Interviewer: The target is a sigma factor, or possibly one domain of it: MDNNINKKELFKKVEGRLHHYKFLSAEIKNLELDIESRENEIFGCKAVGYDEKVSPTYAFNSSVENEIIKKERDITRLKKLKKDKEIEKKKIENALTCLDIREEHFFKLFYNSRMKNSMVYISLEMNSDRKTCRCVRERLVYKIMDMLYPRIKENELPLFKN

The starting minibinder is: SEEFEELAEDFEMVYEMLESLFIYFKSEDVDEEDMKVLAELLNEAQEIFNQLRELIEKLMPGPNGPEIKELFELADRLYEVRDRFYRAISQFNQ

A model of the two together, with the target as the first chain:
Amino acid sequence: MDNNINKKELFKKVEGRLHHYKFLSAEIKNLELDIESRENEIFGCKAVGYDEKVSPTYAFNSSVENEIIKKERDITRLKKLKKDKEIEKKKIENALTCLDIREEHFFKLFYNSRMKNSMVYISLEMNSDRKTCRCVRERLVYKIMDMLYPRIKENELPLFKN
Amino acid sequence: SEEFEELAEDFEMVYEMLESLFIYFKSEDVDEEDMKVLAELLNEAQEIFNQLRELIEKLMPGPNGPEIKELFELADRLYEVRDRFYRAISQFNQ
Repeated sequence: MDNNINKKELFKKVEGRLHHYKFLSAEIKNLELDIESRENEIFGCKAVGYDEKVSPTYAFNSSVENEIIKKERDITRLKKLKKDKEIEKKKIENALTCLDIREEHFFKLFYNSRMKNSMVYISLEMNSDRKTCRCVRERLVYKIMDMLYPRIKENELPLFKN
Repeated sequence: SEEFEELAEDFEMVYEMLESLFIYFKSEDVDEEDMKVLAELLNEAQEIFNQLRELIEKLMPGPNGPEIKELFELADRLYEVRDRFYRAISQFNQ
């Protein structure tokens, strides 16, 4: 009973990942542009370098050092976000290689489309009734689920010896 | 009619898509404020979907002009909420 509830929740989570897939390339591109913009930001226009002659080391270094540290933290965060999205994209694409032709077609029409594709339209494109399309959807999602969430047996872990 | 049942299914699919995205991002430890925005949009989508379902049940005996116009207006609002949901996702951790 509880295992079935967890599978239903995981089913929806996998569908969320599949629905999000179509935006990953644009999100990665935007992160690349954000990183480039942050790297090219000119601190010299805002810096207090003019005060070098009168500024004690503590005051000048503190202000400039804080801005450099913040810039590096921002760039590091953006690069991590980009890498995470690149990995997600690769994981989904690898999982998609396990789909048959009908499942791949449904994926393109339902998950990987920005159009408002009705189930009627999808069923016509697939030359299948709506019940068959729902079965294809379910089968597709379970295949992707097995690829993305491989079972880890407790007795297969180094800590669980029989 | 069959046509109205097909429309109800399509609107349910939009809601289910948004719910699936919400469940996914909730599991990914997305920032609490970003998740609050998604939760508010999901609640808005649910309310619109409930109104659409009720209106479709009202229309099943036979369509009337004013109710058909209301149906299209609610459908446009549901898809607008979907687009706002997508924009909120694009703003994560910005």

Designer: All structures and binding outcomes here come from computational prediction, with nothing measured experimentally.

Interviewer: The first round changes the binder by Tyr24→Trp + Asp83→Glu. Tyr24 rests against the target's Lys13, Gly16 and Arg17, while Asp83 has no steady contact.

Designer: Computed binding goes up, making this the current lead. Trp24 keeps those neighbors, reaches the target's Glu88 and hydrogen-bonds to its His20. Glu83 stays out of contact, so the larger ring is the likelier cause, though neither swap is tried alone.

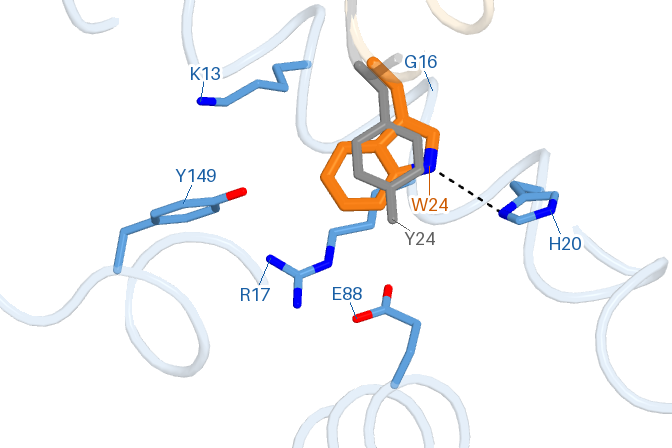
Tyr24→Trp beside target Lys13, Gly16, Arg17, His20 and Glu88, with the old side chain gray, the new one orange and the target blue. Only one of the repeated predictions is pictured each time, with dashes for its possible hydrogen bonds; a bond that most other predictions lack is treated as absent in the text.

Interviewer: What about Ser20→Tyr + Asn93→Trp? Ser20 lies against target Glu15, and Asn93 has no stable partner in the current lead.

Designer: Predicted binding is much weaker, and no reliable complex emerges. One possibility is that a ring at position 20 crowds the target's helix.

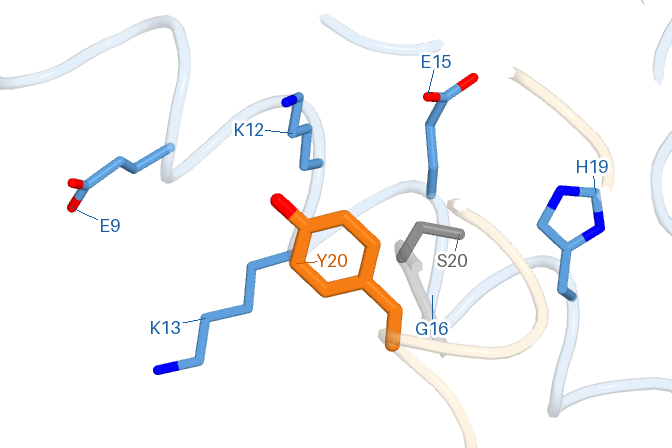
Ser20→Tyr with target Lys12, Glu15, Gly16 and His19.

Interviewer: Next is Glu5→Ala + Ser20→Arg + Trp24→Val + Phe25→Leu. On the target, Glu5 grazes Arg130, Ser20 meets Glu15, Trp24 covers the patch around Gly16, and Phe25 touches His20.

Designer: This is predicted to be strongly deleterious, leaving the binder's placement uncertain. Two aromatic contacts are replaced while position 20 grows, and either change could be responsible.

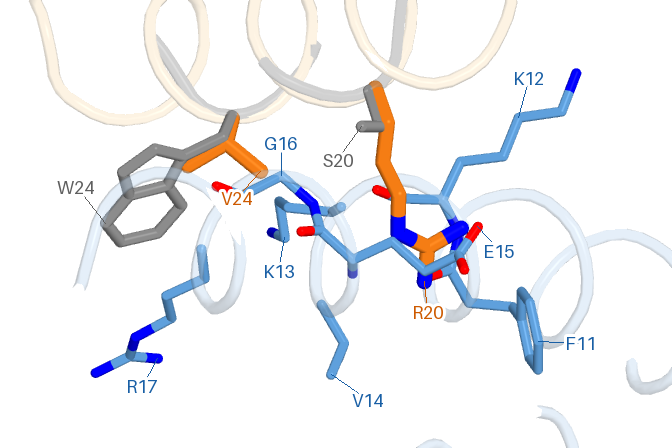
Trp24→Val and Ser20→Arg laid onto the earlier pose, near target Lys13, Glu15, Gly16 and Arg17.

Interviewer: And Leu21→Lys + Ile23→Thr? Leu21 nestles against target Gly16, His19 and His20, and Ile23 against target Lys12 and Lys13.

Designer: Computed binding goes down sharply. Lys21 loses Gly16, and Thr23 loses Lys13. A charged, flexible lysine probably makes a poor substitute for leucine in that snug site.

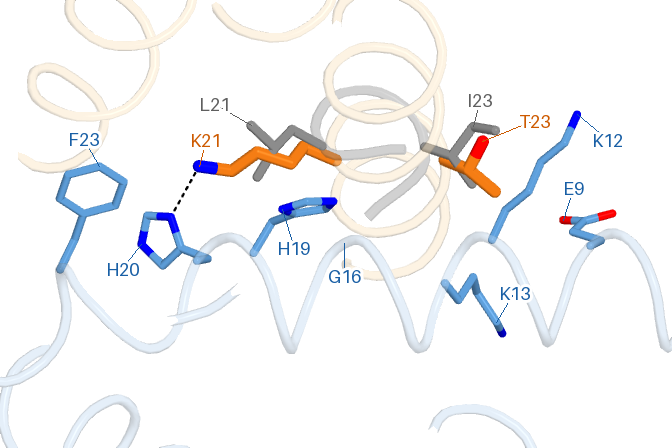
Leu21→Lys and Ile23→Thr with target Lys12, Lys13, Gly16, His19 and His20.

Interviewer: Now Glu9→Pro + Glu16→Asp + Glu19→Asp + Ser20→Leu. The glutamates form salt bridges to the target: Glu9 with Arg130 and Arg134, Glu16 with Arg137, and Glu19 with Lys12. Ser20 still touches target Glu15.

Designer: The variant is expected to be a far weaker binder, with no trustworthy pose. Proline removes a charge and can disrupt the helix, aspartates have less reach, and leucine adds bulk. Their effects can't be separated.

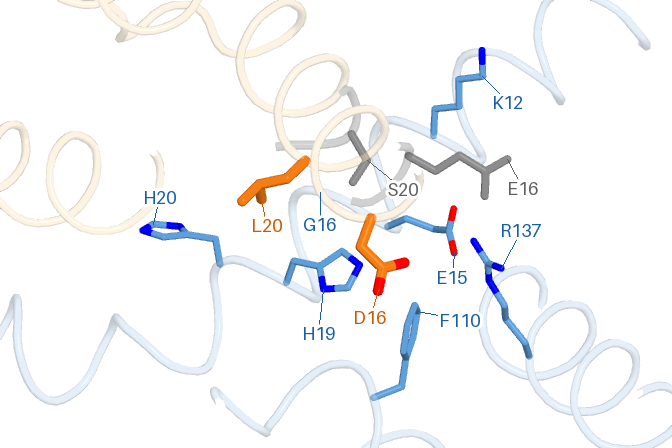
Ser20→Leu and Glu16→Asp laid onto the earlier pose, near target Lys12, Glu15, Gly16 and Arg137.

Interviewer: How does Met13→Asn + Ile23→Thr fare? Met13 contacts target Phe110 and Met119, and Ile23 contacts target Lys12 and Lys13.

Designer: The pair is predicted to be beneficial and joins Trp24 and Glu83 in the current lead. Asn13 gives up Met119 but keeps Phe110 and hydrogen-bonds to target Arg137, so a polar group may suit this edge of the greasy patch. Thr23 touches both lysines, which suggests Lys21 was the main problem in the earlier pairing.

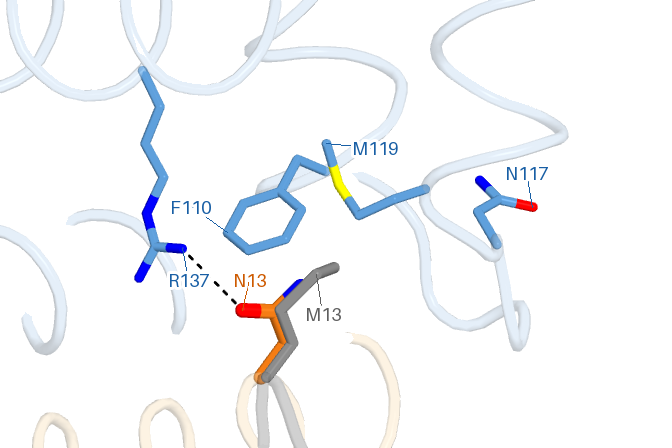
Met13→Asn with target Phe110, Met119 and Arg137.

Interviewer: Then comes Met17→Glu + Ser20→Gly + Phe72→Ala + Asn93→Ser. On the target, Met17 touches His19, Ser20 now meets Lys12 and Glu15, and Asn93 brushes Arg77 and Leu81. Phe72 has no steady contact.

Designer: Predicted binding is stronger, and all four swaps enter the current lead. Glu17 retains His19 and adds a salt bridge to target Lys116, which the binder's Val14 and Arg82 now also touch. Gly20 only skims the target, perhaps letting the helices sit closer. Ala72 and Ser93 have no lasting contacts. The salt bridge is a plausible contributor, but it isn't isolated.

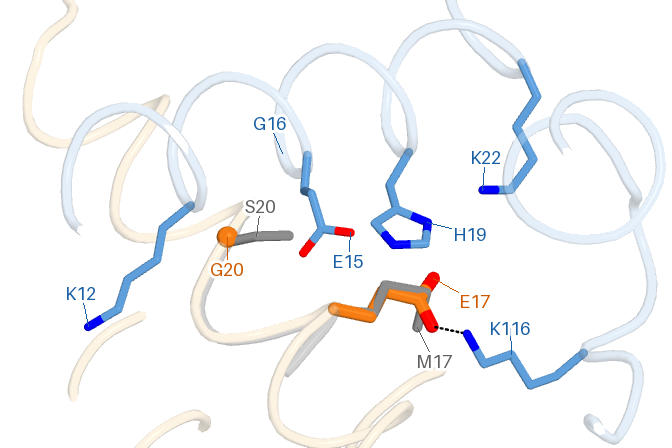
Ser20→Gly and Met17→Glu with target Lys12, Glu15, Gly16, His19 and Lys116.

Interviewer: Consider Glu17→Asp + Leu21→Met + Ser27→Arg + Gln94→Lys. Glu17 pairs with target Lys116 and Leu21 fills the site by Gly16. Ser27 touches target Lys13, while Gln94 contacts target Arg77, Leu78 and Leu81.

Designer: These swaps are expected to reduce affinity greatly, and the modelled arrangement is unreliable. Even the conservative ones alter reach and shape, and the other two put positive charges near positive target residues.

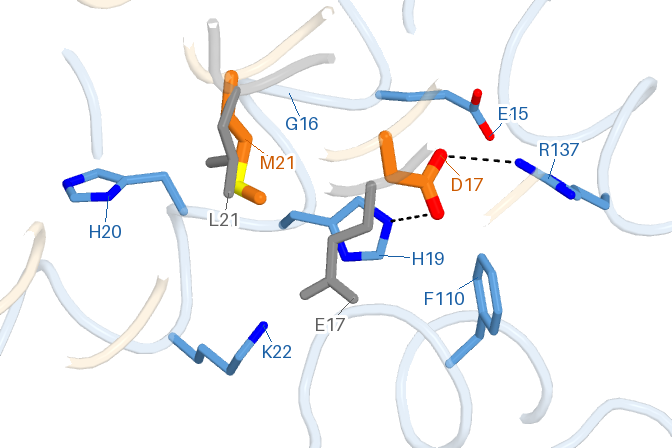
Leu21→Met and Glu17→Asp with target Gly16, His19, His20 and Lys22.

Interviewer: What happens with Leu21→Thr + Trp24→Glu? Both old residues lie over target Gly16, with Leu21 also on the two histidines and Trp24 on Lys13, Arg17 and Glu88.

Designer: Computed binding falls steeply, with no convincing docking. Glycine's missing side chain leaves space on the target's helix, and smaller polar residues probably cover it poorly.

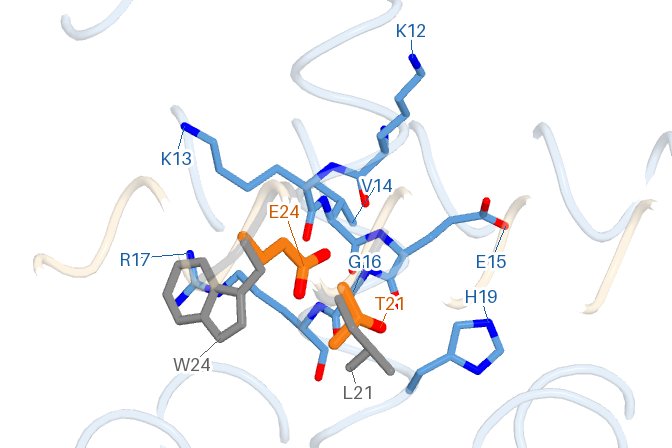
Trp24→Glu and Leu21→Thr laid onto the earlier pose, near target Lys13, Gly16, Arg17 and His19.

Interviewer: And Glu17→Ala + Leu21→Ala? These residues both touch target His19, with Glu17 also bridging to Lys116 and Leu21 reaching Gly16 and His20.

Designer: A much weaker binder is expected, again without a dependable pose. Alanine suits helices, so the loss more likely reflects the missing charge, the missing bulk, or both.

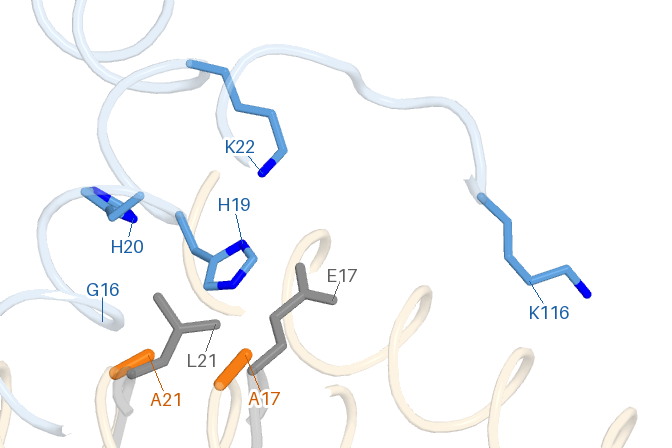
Glu17→Ala and Leu21→Ala with target Gly16, His19, His20 and Lys116.

Interviewer: Next, Asp10→Asn + Asn13→Leu + Glu17→Gln + Leu21→Val. Asp10 touches target Ser118 and hydrogen-bonds to the backbone of Met119. Asn13 bonds to target Arg137, Glu17 pairs with Lys116, and Leu21 spans Gly16 and the histidines.

Designer: Predicted binding is far weaker. Asn10 preserves its contacts, but Leu13 trades the Arg137 bond for contact with Met119, Gln17 loses the salt bridge, and Val21 misses both histidines. Those losses may add up.

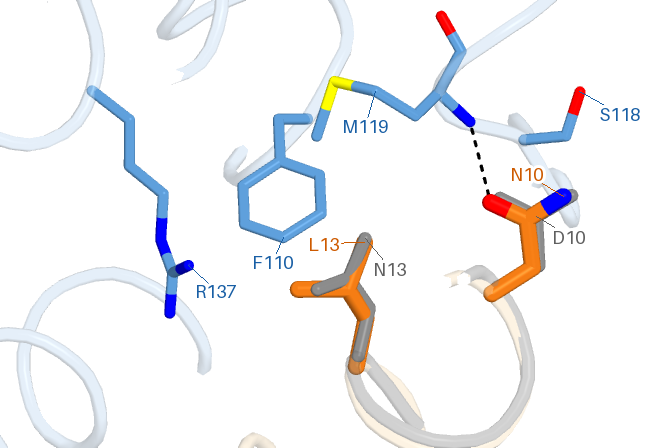
Asn13→Leu and Asp10→Asn with target Phe110, Ser118, Met119 and Arg137.

Interviewer: On the binder's third helix there is Arg82→Asp + Tyr86→Phe. Arg82 leans on target Lys116, close to the like-charged Lys22. Tyr86 hydrogen-bonds to that Lys22 and touches target Phe23.

Designer: The combination is predicted to be deleterious. Asp82 gains a salt bridge to Lys116, and Phe86 keeps Phe23. However, the hydroxyl's bond is gone and the binder's Val14 loses Lys116, which may outweigh the better charge match.

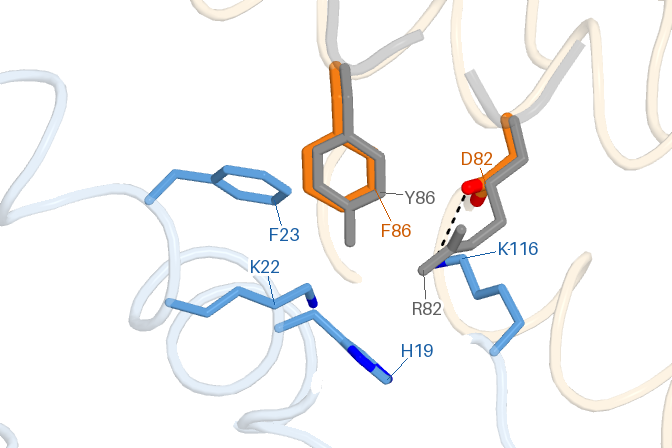
Tyr86→Phe and Arg82→Asp with target His19, Lys22, Phe23 and Lys116.

Interviewer: What of Glu9→Asp + Arg82→His? Glu9 rests on target Met119 while pairing with Arg130 and Arg134, and Arg82 lies against target Lys116.

Designer: Computed binding goes down. Asp9 holds both salt bridges but loses Met119, and His82 hardly reaches Lys116. The binder's Val14 and Tyr79 also leave that lysine, and Tyr86 loses its hydrogen bond. Side-chain length may matter at either position.

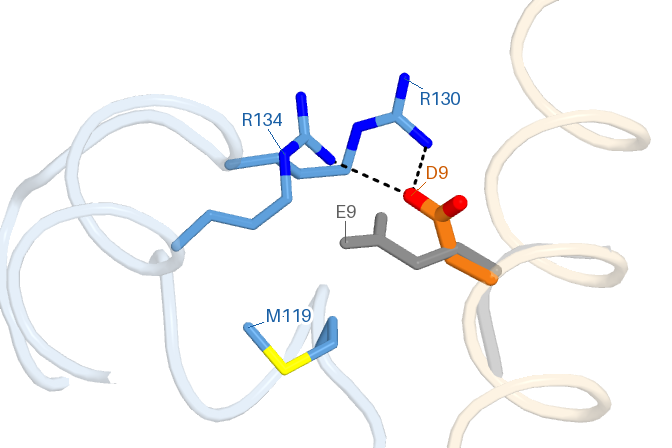
Glu9→Asp with target Met119, Arg130 and Arg134.

Interviewer: Take Glu9→Gln + Glu17→Leu. Glu9 forms the salt bridges to target Arg130 and Arg134, and Glu17 the one to target Lys116.

Designer: This is expected to reduce affinity. The bridges disappear, leaving Gln9 with only glancing contacts and Leu17 with just His19. Neutral side chains seem less suited to these positive surroundings.

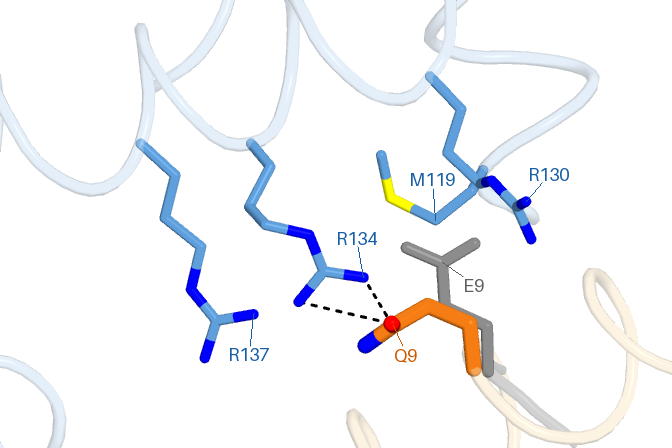
Glu9→Gln with target Met119, Arg130, Arg134 and Arg137.

Interviewer: How about Glu17→Asn + Gly20→Ala? Glu17 engages target His19 and Lys116, while Gly20 lightly brushes target Lys12, Lys13 and Gly16.

Designer: Predicted binding is weaker. Asn17 hydrogen-bonds to His19 and touches target Phe110, and Ala20 meets target Lys12 and Glu15. Yet the Lys116 salt bridge is lost, as is the one between the binder's Glu16 and target Arg137. The new contacts apparently don't compensate.

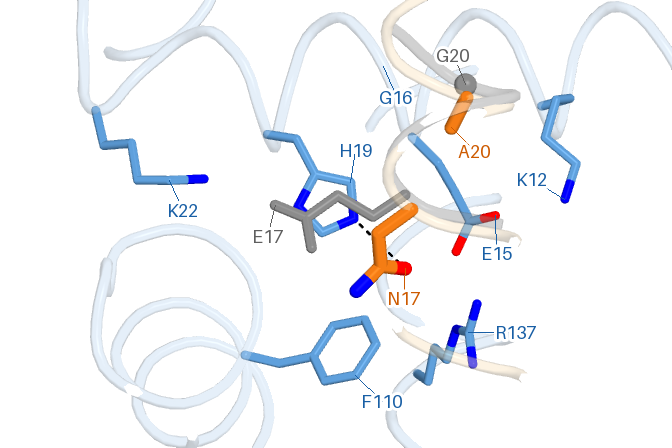
Glu17→Asn and Gly20→Ala with target Lys12, Glu15, His19, Phe110 and Arg137.

Interviewer: Now Glu9→Leu + Val14→Thr + Glu16→Tyr + Glu17→Trp. The glutamates pair with target Arg130, Arg134, Arg137 and Lys116, and Val14 touches that lysine too.

Designer: The set is predicted to be severely deleterious, and no pose can be trusted. Bulky neutral residues replace the acids facing a positive surface, probably costing both charge pairing and fit.

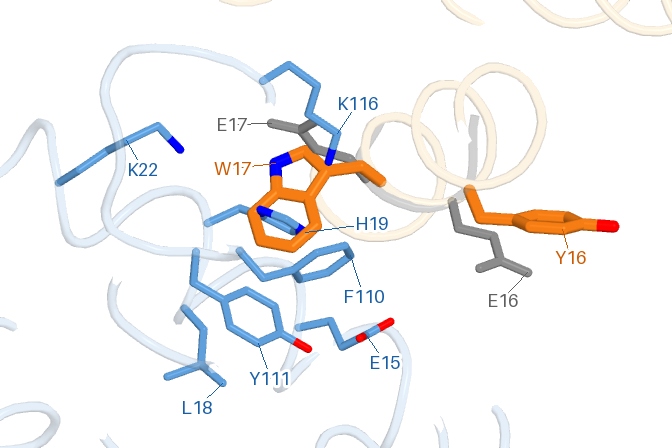
Glu17→Trp and Glu16→Tyr laid onto the earlier pose, near target His19, Phe110 and Lys116.

Interviewer: And Glu19→Gln + Thr23→Arg? Glu19 forms a salt bridge with target Lys12, and Thr23 sits against target Glu9, Lys12 and Lys13.

Designer: Computed binding drops a long way. The binder shifts, neither new residue holds a contact, and its Glu17 separates from target Lys116. Removing an acid and adding arginine beside two lysines plausibly turns attraction into repulsion.

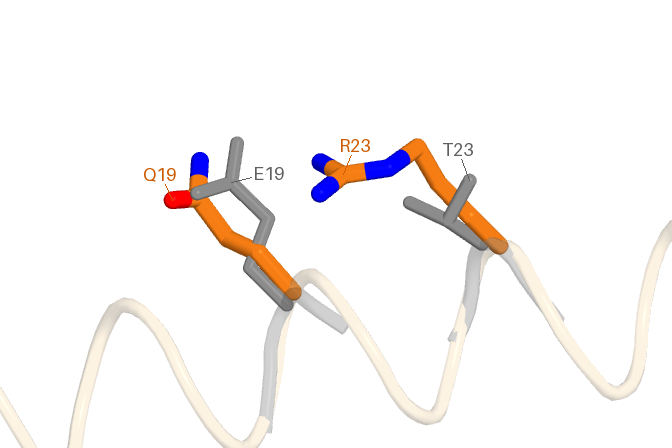
Thr23→Arg and Glu19→Gln, with the old binder laid onto the new pose and no target residue close enough to draw.

Interviewer: Which design comes out best overall?

Designer: The one carrying Met13→Asn + Met17→Glu + Ser20→Gly + Ile23→Thr + Tyr24→Trp + Phe72→Ala + Asp83→Glu + Asn93→Ser. Its predicted binding is far stronger than the start's, and its interface is modelled with confidence.

Its sequence is: SEEFEELAEDFENVYEELEGLFTWFKSEDVDEEDMKVLAELLNEAQEIFNQLRELIEKLMPGPNGPEIKELAELADRLYEVRERFYRAISQFSQ

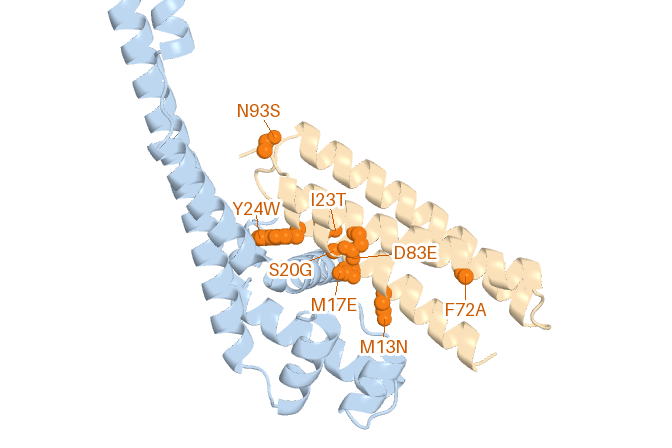
The whole final complex, with the target pale blue, the binder pale orange and the side chains that differ from the start as orange spheres.

Interviewer: What does this target want from a binder?

Designer: The predictions favor a first helix that combines acids with a compact hydrophobic patch. The binder's Glu9 faces target Arg130 and Arg134, Glu16 faces Arg137, Glu17 faces Lys116, and Glu19 faces Lys12. Binder Asn13 adds a hydrogen bond to target Arg137. Leucine at binder position 21 and tryptophan at 24 cover the area around target Gly16, with a very small residue favored at 20. On the third helix, the predictions favor keeping Arg82 against target Lys116 and Tyr86 against target Lys22 and Phe23.

They disfavor neutralizing or shortening those glutamates, enlarging position 20, replacing Leu21, shrinking Trp24, and adding positive charge near target Lys12 and Lys13. Since every round combines swaps, each preference for a single position remains an inference.